Engineer: The target is a tail protein from a viral metagenome: MKNIFSMDGVPGTTFTMTSTNASQALTAASLLSANGNRAIAALITCETNDVKFVFGTTPVSSGLGHVLGIGASIMINNSAGLKSFRFISSTADAHGVLQITPFFEPGR

The starting minibinder is: SEEYRLRMMKFLREQLERMLRVLERALKAGASSETMKRLARNMEAFLEFAQSYVESEGESEELEEFAADLKQFKQKLQEIEKEVRRRQ

Modelled complex:
Amino acid sequence: MKNIFSMDGVPGTTFTMTSTNASQALTAASLLSANGNRAIAALITCETNDVKFVFGTTPVSSGLGHVLGIGASIMINNSAGLKSFRFISSTADAHGVLQITPFFEPGR
Amino acid sequence: SEEYRLRMMKFLREQLERMLRVLERALKAGASSETMKRLARNMEAFLEFAQSYVESEGESEELEEFAADLKQFKQKLQEIEKEVRRRQ
Repeated sequence: MKNIFSMDGVPGTTFTMTSTNASQALTAASLLSANGNRAIAALITCETNDVKFVFGTTPVSSGLGHVLGIGASIMINNSAGLKSFRFISSTADAHGVLQITPFFEPGR
Repeated sequence: SEEYRLRMMKFLREQLERMLRVLERALKAGASSETMKRLARNMEAFLEFAQSYVESEGESEELEEFAADLKQFKQKLQEIEKEVRRRQ
């Protein structure tokens, strides 16, 4: 992959989520536009502490999951990926903060 | 639309400022050369995306101002990369 930042659509309001020792999904209401349309993509940046993530299953602290390190970003480019994204603190009791910007179809 | 372009430029600028702060904090904290290189590559990729966006959106005064901002971000990134090399 030549560049991990490939996004269509218009950025919405950035929101935050703090990881815990339990698996979390992204806040569904925060992935909706003012008109109730679902985000088609999101940029997620990690701060404070490392976070682990997976799609479609349950991450485990110090176990299953990709590490999203402090200062690292990922781009999720489809609605299904946003719905299936799950994250957890990479190390128990060391919680990270995700900065999440959803993207929406223009005019929606 | 002009509104959508303005929102995108604002977003891109905000993310570049955040990435630069992460790099500056990591450098001050004595992060390893490997860590600094990884963070710098991340910001460089985002700059490349931002530059491509500007080139694809046509011409306007706002796009020209943003292109100048991107040049300044690139210069600041290069300064950090020089400092990383100097500390090796």

Analyst: Every structure here, and every gain, loss or lack of change, is a computed estimate rather than a measurement.

Engineer: The first step makes R38->T and L39->I in the binder's second helix. What happens?

Analyst: The pair is predicted to be helpful and gives us the working design. Position 38 has no lasting target contact before or after, and I39 rests on target G71 as leucine did. The gains lie elsewhere: binder V22 meets target E47, while binder N42 meets target A72 and hydrogen-bonds to the S73 backbone. The branched replacements may subtly reseat the helices.

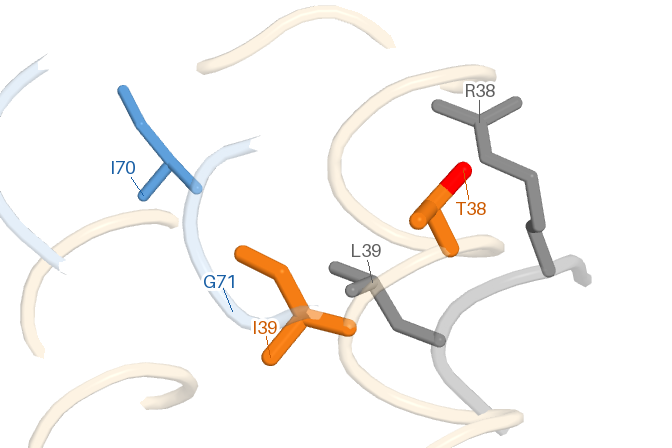
Binder L39->I and R38->T, with old side chains in gray, new ones in orange, and target I70 and G71 in blue. These views use one predicted model apiece and draw its polar contacts as dashes; only those that persist from model to model count as bonds in the text.

Engineer: What about R7->K and A29->Q in the first helix?

Analyst: They are predicted to be helpful, and both are kept. K7 retains arginine's contact with target V10 but loses its hydrogen bond to the P11 backbone. Neither residue at 29 engages the target steadily, so the contacts leave the gain unexplained.

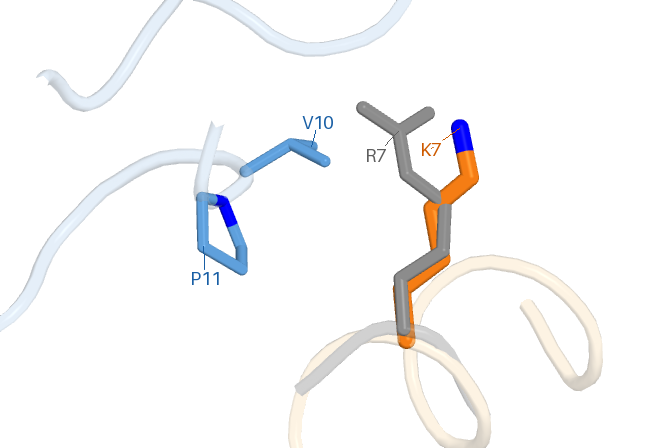
Binder R7->K beside target V10 and P11.

Engineer: And A31->R, in the loop between those helices?

Analyst: This substitution is predicted to be very helpful and joins the working design. Alanine had no stable contact, whereas arginine hydrogen-bonds to the backbone of target T48. Binder T35 also settles against target I70. Arginine's reach and hydrogen-bond donors plausibly anchor the loop.

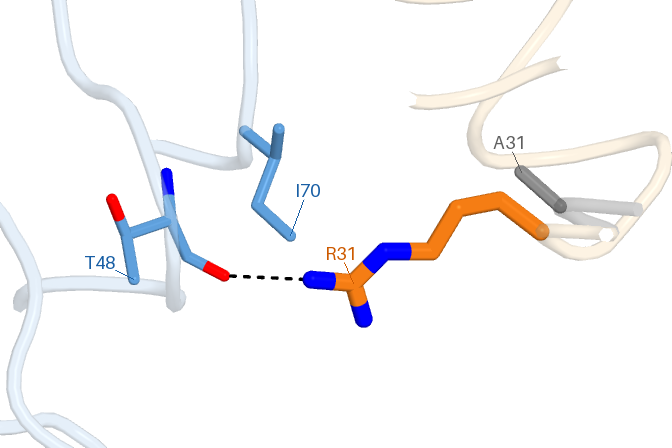
Binder A31->R with target T48 and I70.

Engineer: How do R13->V, L16->Q and E55->A fare?

Analyst: Together they are predicted to be helpful, and all carry forward. None of these positions contacts the target consistently, before or after. Binder M19 picks up target F5, and binder F49 picks up target S6, while binder Y4 and F11 lose contacts. Any benefit seems indirect and cannot be assigned to one substitution.

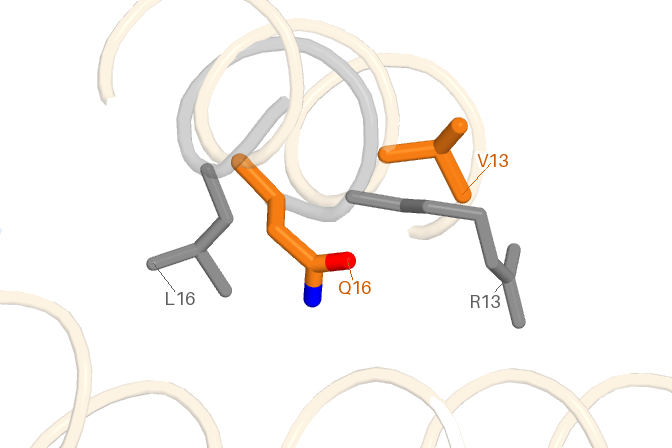
Binder R13->V and L16->Q, with no target residue near enough to draw.

Engineer: What does N42->Q do?

Analyst: It is predicted to be harmful, so N42 stays. Asparagine hydrogen-bonds to the backbones of target G71 and S73 and to the S73 side chain. Glutamine keeps the S73 bonds but leaves G71, lying against A72 and S73 instead. Its extra carbon probably puts the amide out of register with this strand.

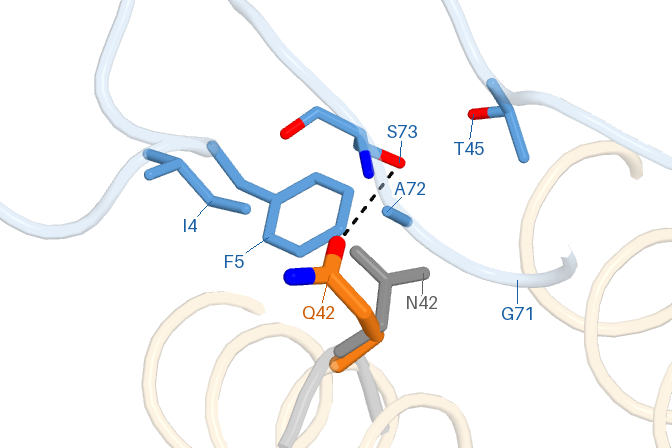
Binder N42->Q near target G71, A72 and S73.

Engineer: Suppose R18->Q comes with A45->K?

Analyst: That is predicted to be very harmful and is dropped, with no reliable bound arrangement emerging. In the working design, R18 lies against target E47 and hydrogen-bonds to Q99. Binder A45 sits on target F5, its backbone bonding to target N3. Lost reach and charge at 18, or crowding at 45, could be responsible.

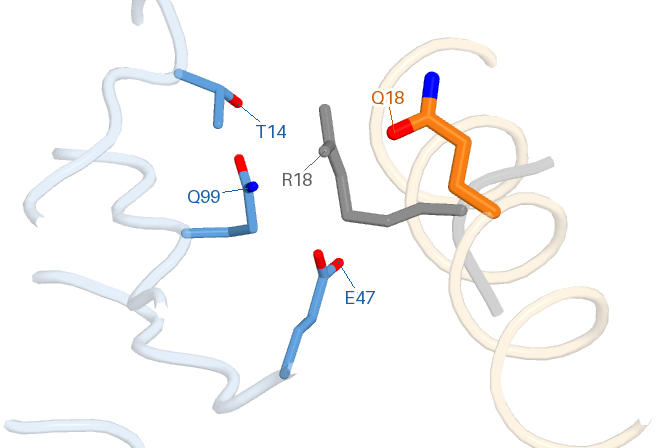
Binder R18->Q, overlaid on the working design's pose, with target T14, E47 and Q99.

Engineer: And Q15->T alone?

Analyst: It is predicted to be harmless but brings no clear gain, so Q15 remains. Glutamine only grazes target T14, L43, T45 and T101, and threonine just brushes target F5. Neither appears to carry much of the interface.

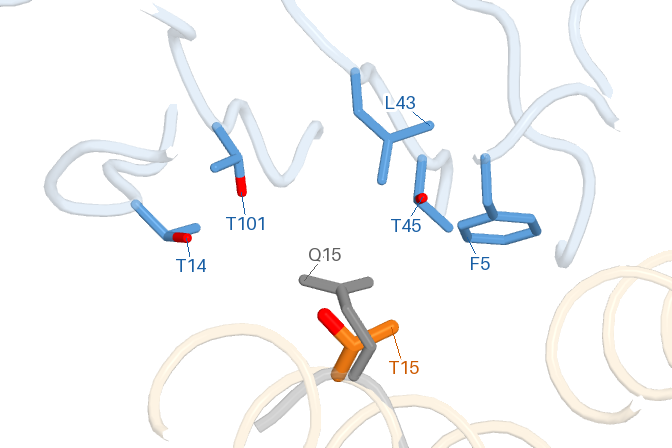
Binder Q15->T among target F5, T14, L43, T45 and T101.

Engineer: What comes of R21->K with Q29->E?

Analyst: The pair is predicted to be severely harmful and is discarded. Neither original residue holds a steady target contact, yet the variant cannot be placed with confidence. Added negative charge might matter, but the contacts offer no explanation.

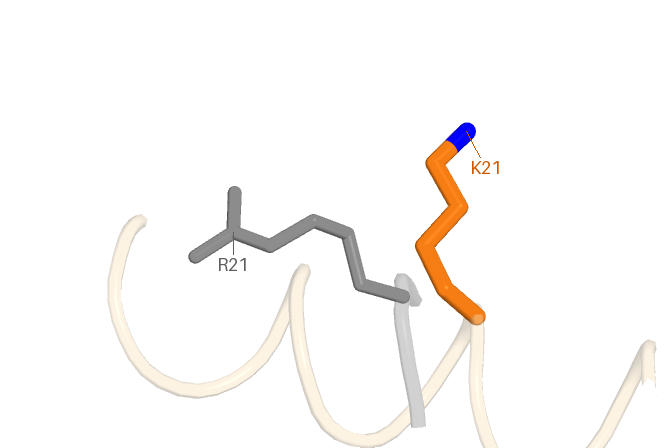
Binder R21->K, overlaid on the working design's pose, with no target residue within drawing range.

Engineer: How about R18->W, M19->H and F49->L?

Analyst: This step is predicted to be very harmful and is not kept. Tryptophan spreads over target T45, C46, E47, G71 and Q99, hydrogen-bonding to E47 instead of Q99. However, H19 gives up methionine's packing on target F5, and L49 loses phenylalanine's hold on target F5 and S6. Binder N42 also loses its bonds to target S73. Uncovering the hydrophobic F5 ring may outweigh anything tryptophan adds.

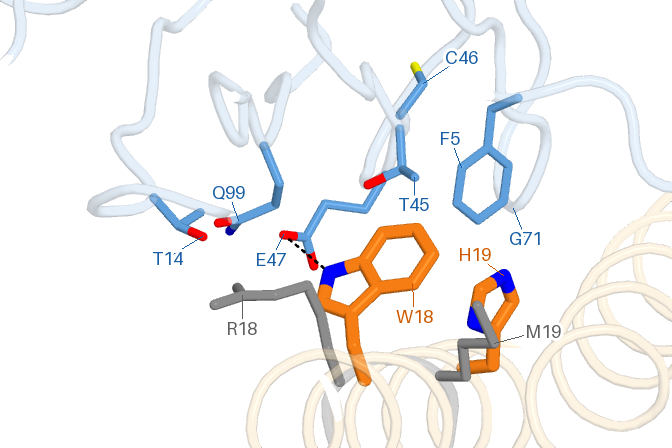
Binder R18->W and M19->H with target F5, E47, G71 and Q99.

Engineer: What if K7->R is paired with E14->D?

Analyst: The combination is predicted to be harmless, about level with the working design, which stays unchanged. R7 touches target P11 as well as V10, and the shorter D14 loses a glancing contact with target T14. Binder R18 loses its E47 packing and Q99 bond on the target, perhaps offset by binder Q15 reaching target F5 and T45.

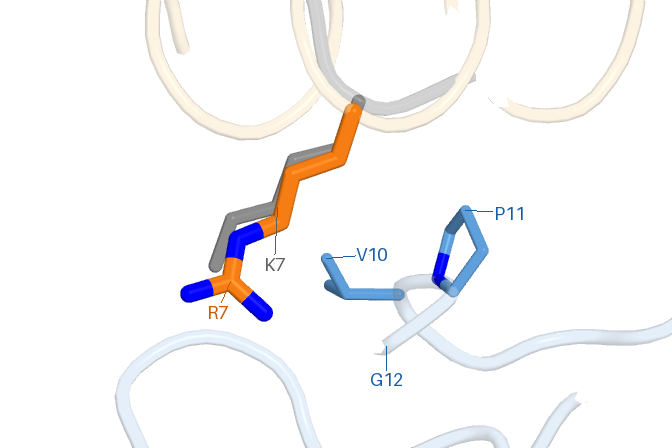
Binder K7->R beside target V10, P11 and G12.

Engineer: And Y4->E, N42->K and A45->V?

Analyst: These are predicted to be strongly harmful and are rejected, with no trustworthy complex to inspect. Glutamate would poorly replace tyrosine against the hydrophobic target V10. Lysine lacks the amide that suits target G71 and S73, and valine might crowd target F5. Any of these could contribute.

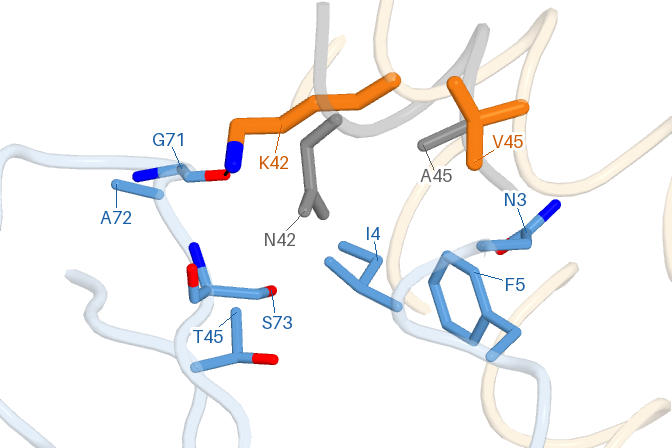
Binder N42->K and A45->V near target N3, F5, G71 and S73.

Engineer: What follows from E14->G, F46->L and E48->R?

Analyst: They are predicted to be harmful, so none is adopted. L46 still meets target F5, position 48 still skims target N3, and glycine loses the light touch on target T14. Elsewhere, binder M19 leaves target F5, and binder M8 shifts from target P11 to M7. A smaller side chain at 46, or a helix loosened by glycine, may disturb the packing.

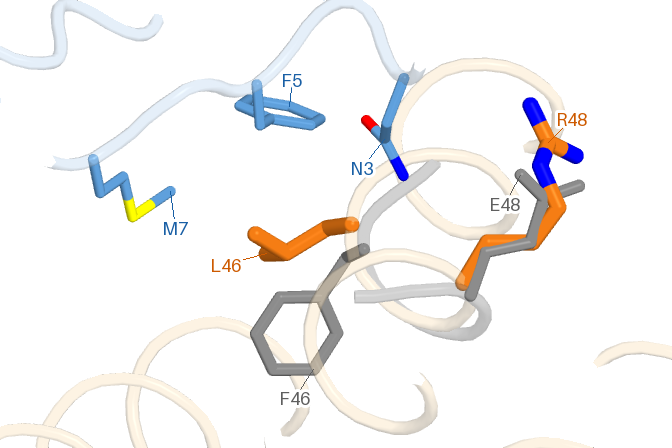
Binder F46->L and E48->R with target N3, F5 and M7.

Engineer: Then E14->D, I39->Y and F49->Y?

Analyst: The set is predicted to be very harmful and is set aside, its placement on the target uncertain. D14 was tolerated alongside R7, which casts suspicion on the tyrosines. One adds bulk where I39 lightly touches target I70 and G71. The other adds a polar hydroxyl where F49 lies against target F5 and S6.

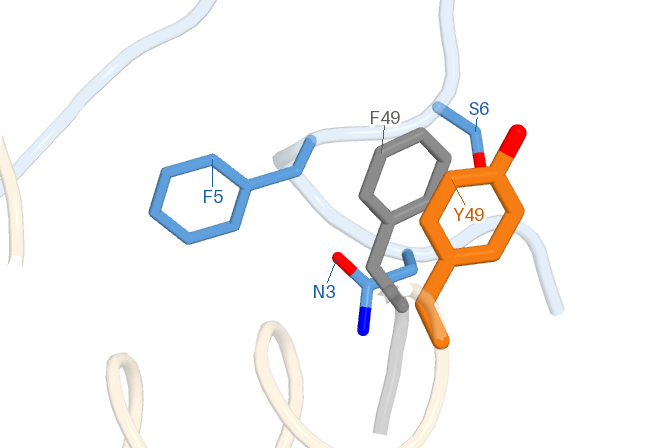
Binder F49->Y, overlaid on the working design's pose, with target N3, F5 and S6.

Engineer: What do K7->M and M8->F do?

Analyst: They are predicted to be highly harmful and are left out, since no dependable binding mode appears. In the working design, K7 leans on target V10, and binder M8 on target P11. Both replacements are hydrophobic, so lost charge or a rigid ring's poor fit against this loop could be the trouble.

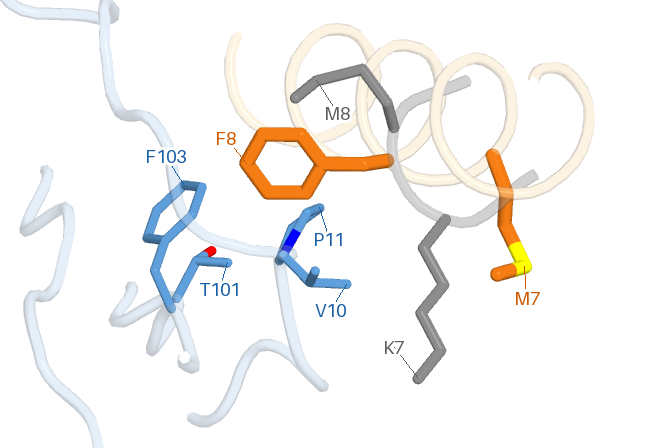
Binder K7->M and M8->F, overlaid on the working design's pose, with target V10, P11, T101 and F103.

Engineer: And R31->Y by itself?

Analyst: It is predicted to be very harmful, so R31 stays. The variant has no convincing position on the target. Tyrosine probably cannot reproduce arginine's bond to the target T48 backbone, which fits alanine also faring much worse than arginine here.

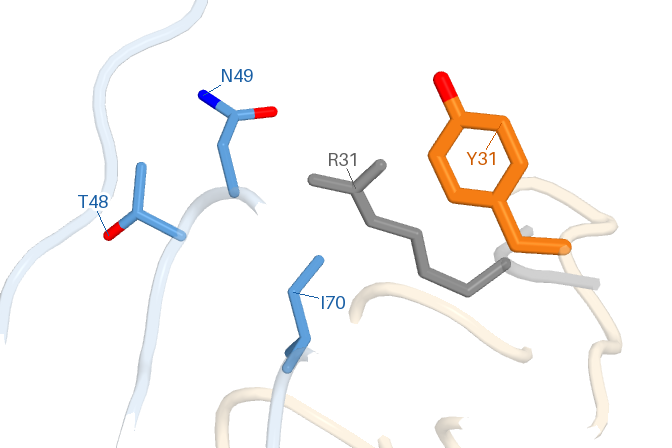
Binder R31->Y, overlaid on the working design's pose, with target T48, N49 and I70.

Engineer: How does E14->V with I39->L turn out?

Analyst: It is predicted to be severely harmful and is dropped, with the complex left unresolved. The old contacts explain little: E14 only skims target T14, and I39 target I70 and G71. Leucine occupied 39 at the start, and valine favors helices less than glutamate, but neither substitution is isolated.

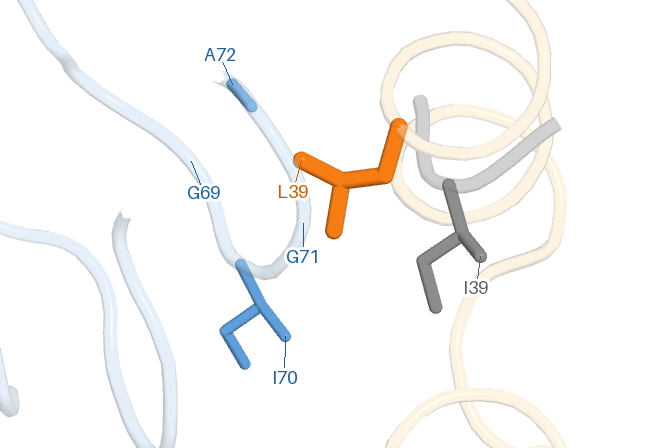
Binder I39->L, overlaid on the working design's pose, with target G69, I70, G71 and A72.

Engineer: What about E14->S and F46->V?

Analyst: That pair is predicted to be very harmful and is not retained. No credible bound structure results. Valine may be too short to cover target F5 as F46 does, though serine could also weaken the binder's first helix.

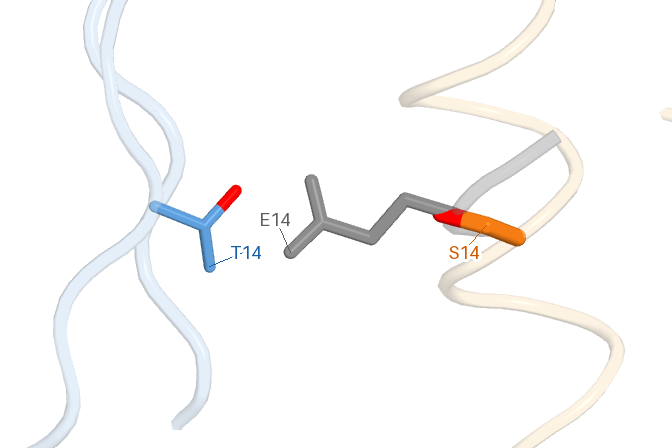
Binder E14->S, overlaid on the working design's pose, with target T14.

Engineer: Which design comes out best overall?

Analyst: The working design from the fourth step, predicted to be far better than the start, with a confidently modelled interface. It carries R7->K, R13->V, L16->Q, A29->Q, A31->R, R38->T, L39->I and E55->A: SEEYRLKMMKFLVEQQERMLRVLERALKQGRSSETMKTIARNMEAFLEFAQSYVASEGESEELEEFAADLKQFKQKLQEIEKEVRRRQ

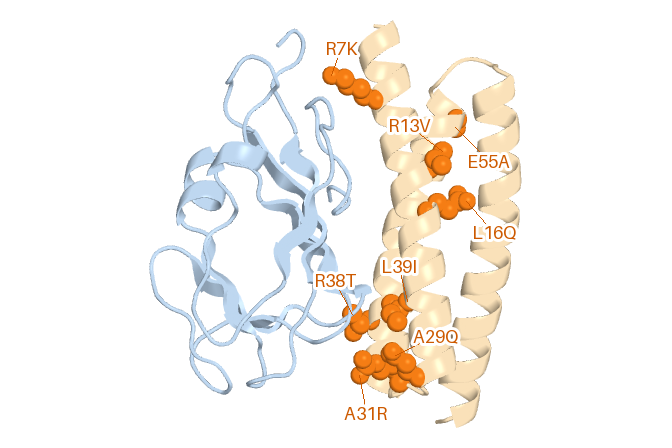
The whole final complex, with the target pale blue, the binder pale orange and side chains that differ from the start as orange spheres.

Engineer: So what does this target want from a binder?

Analyst: The predictions favor hydrophobic packing supported by well-placed hydrogen bonds. The clearest preferences, from single substitutions, are a long arginine at 31 reaching the target T48 backbone and a short asparagine at 42 bridging target G71 and S73.

Grouped substitutions suggest keeping binder M19, a small A45, and aromatic F46 and F49 around target F5. They also support binder Y4, M8 and lysine or arginine at 7 along target V10 and P11, and binder R18 beside target E47 and Q99. Binder F11 covers target P11, L43, T101 and F103, though no alternative is tested.

The predictions disfavor lengthening residue 42, putting tyrosine at 31, and combinations that shrink or add polarity to the side chains around target F5. Even positions without steady contacts, such as binder 21 and 29, cannot be assumed free to change.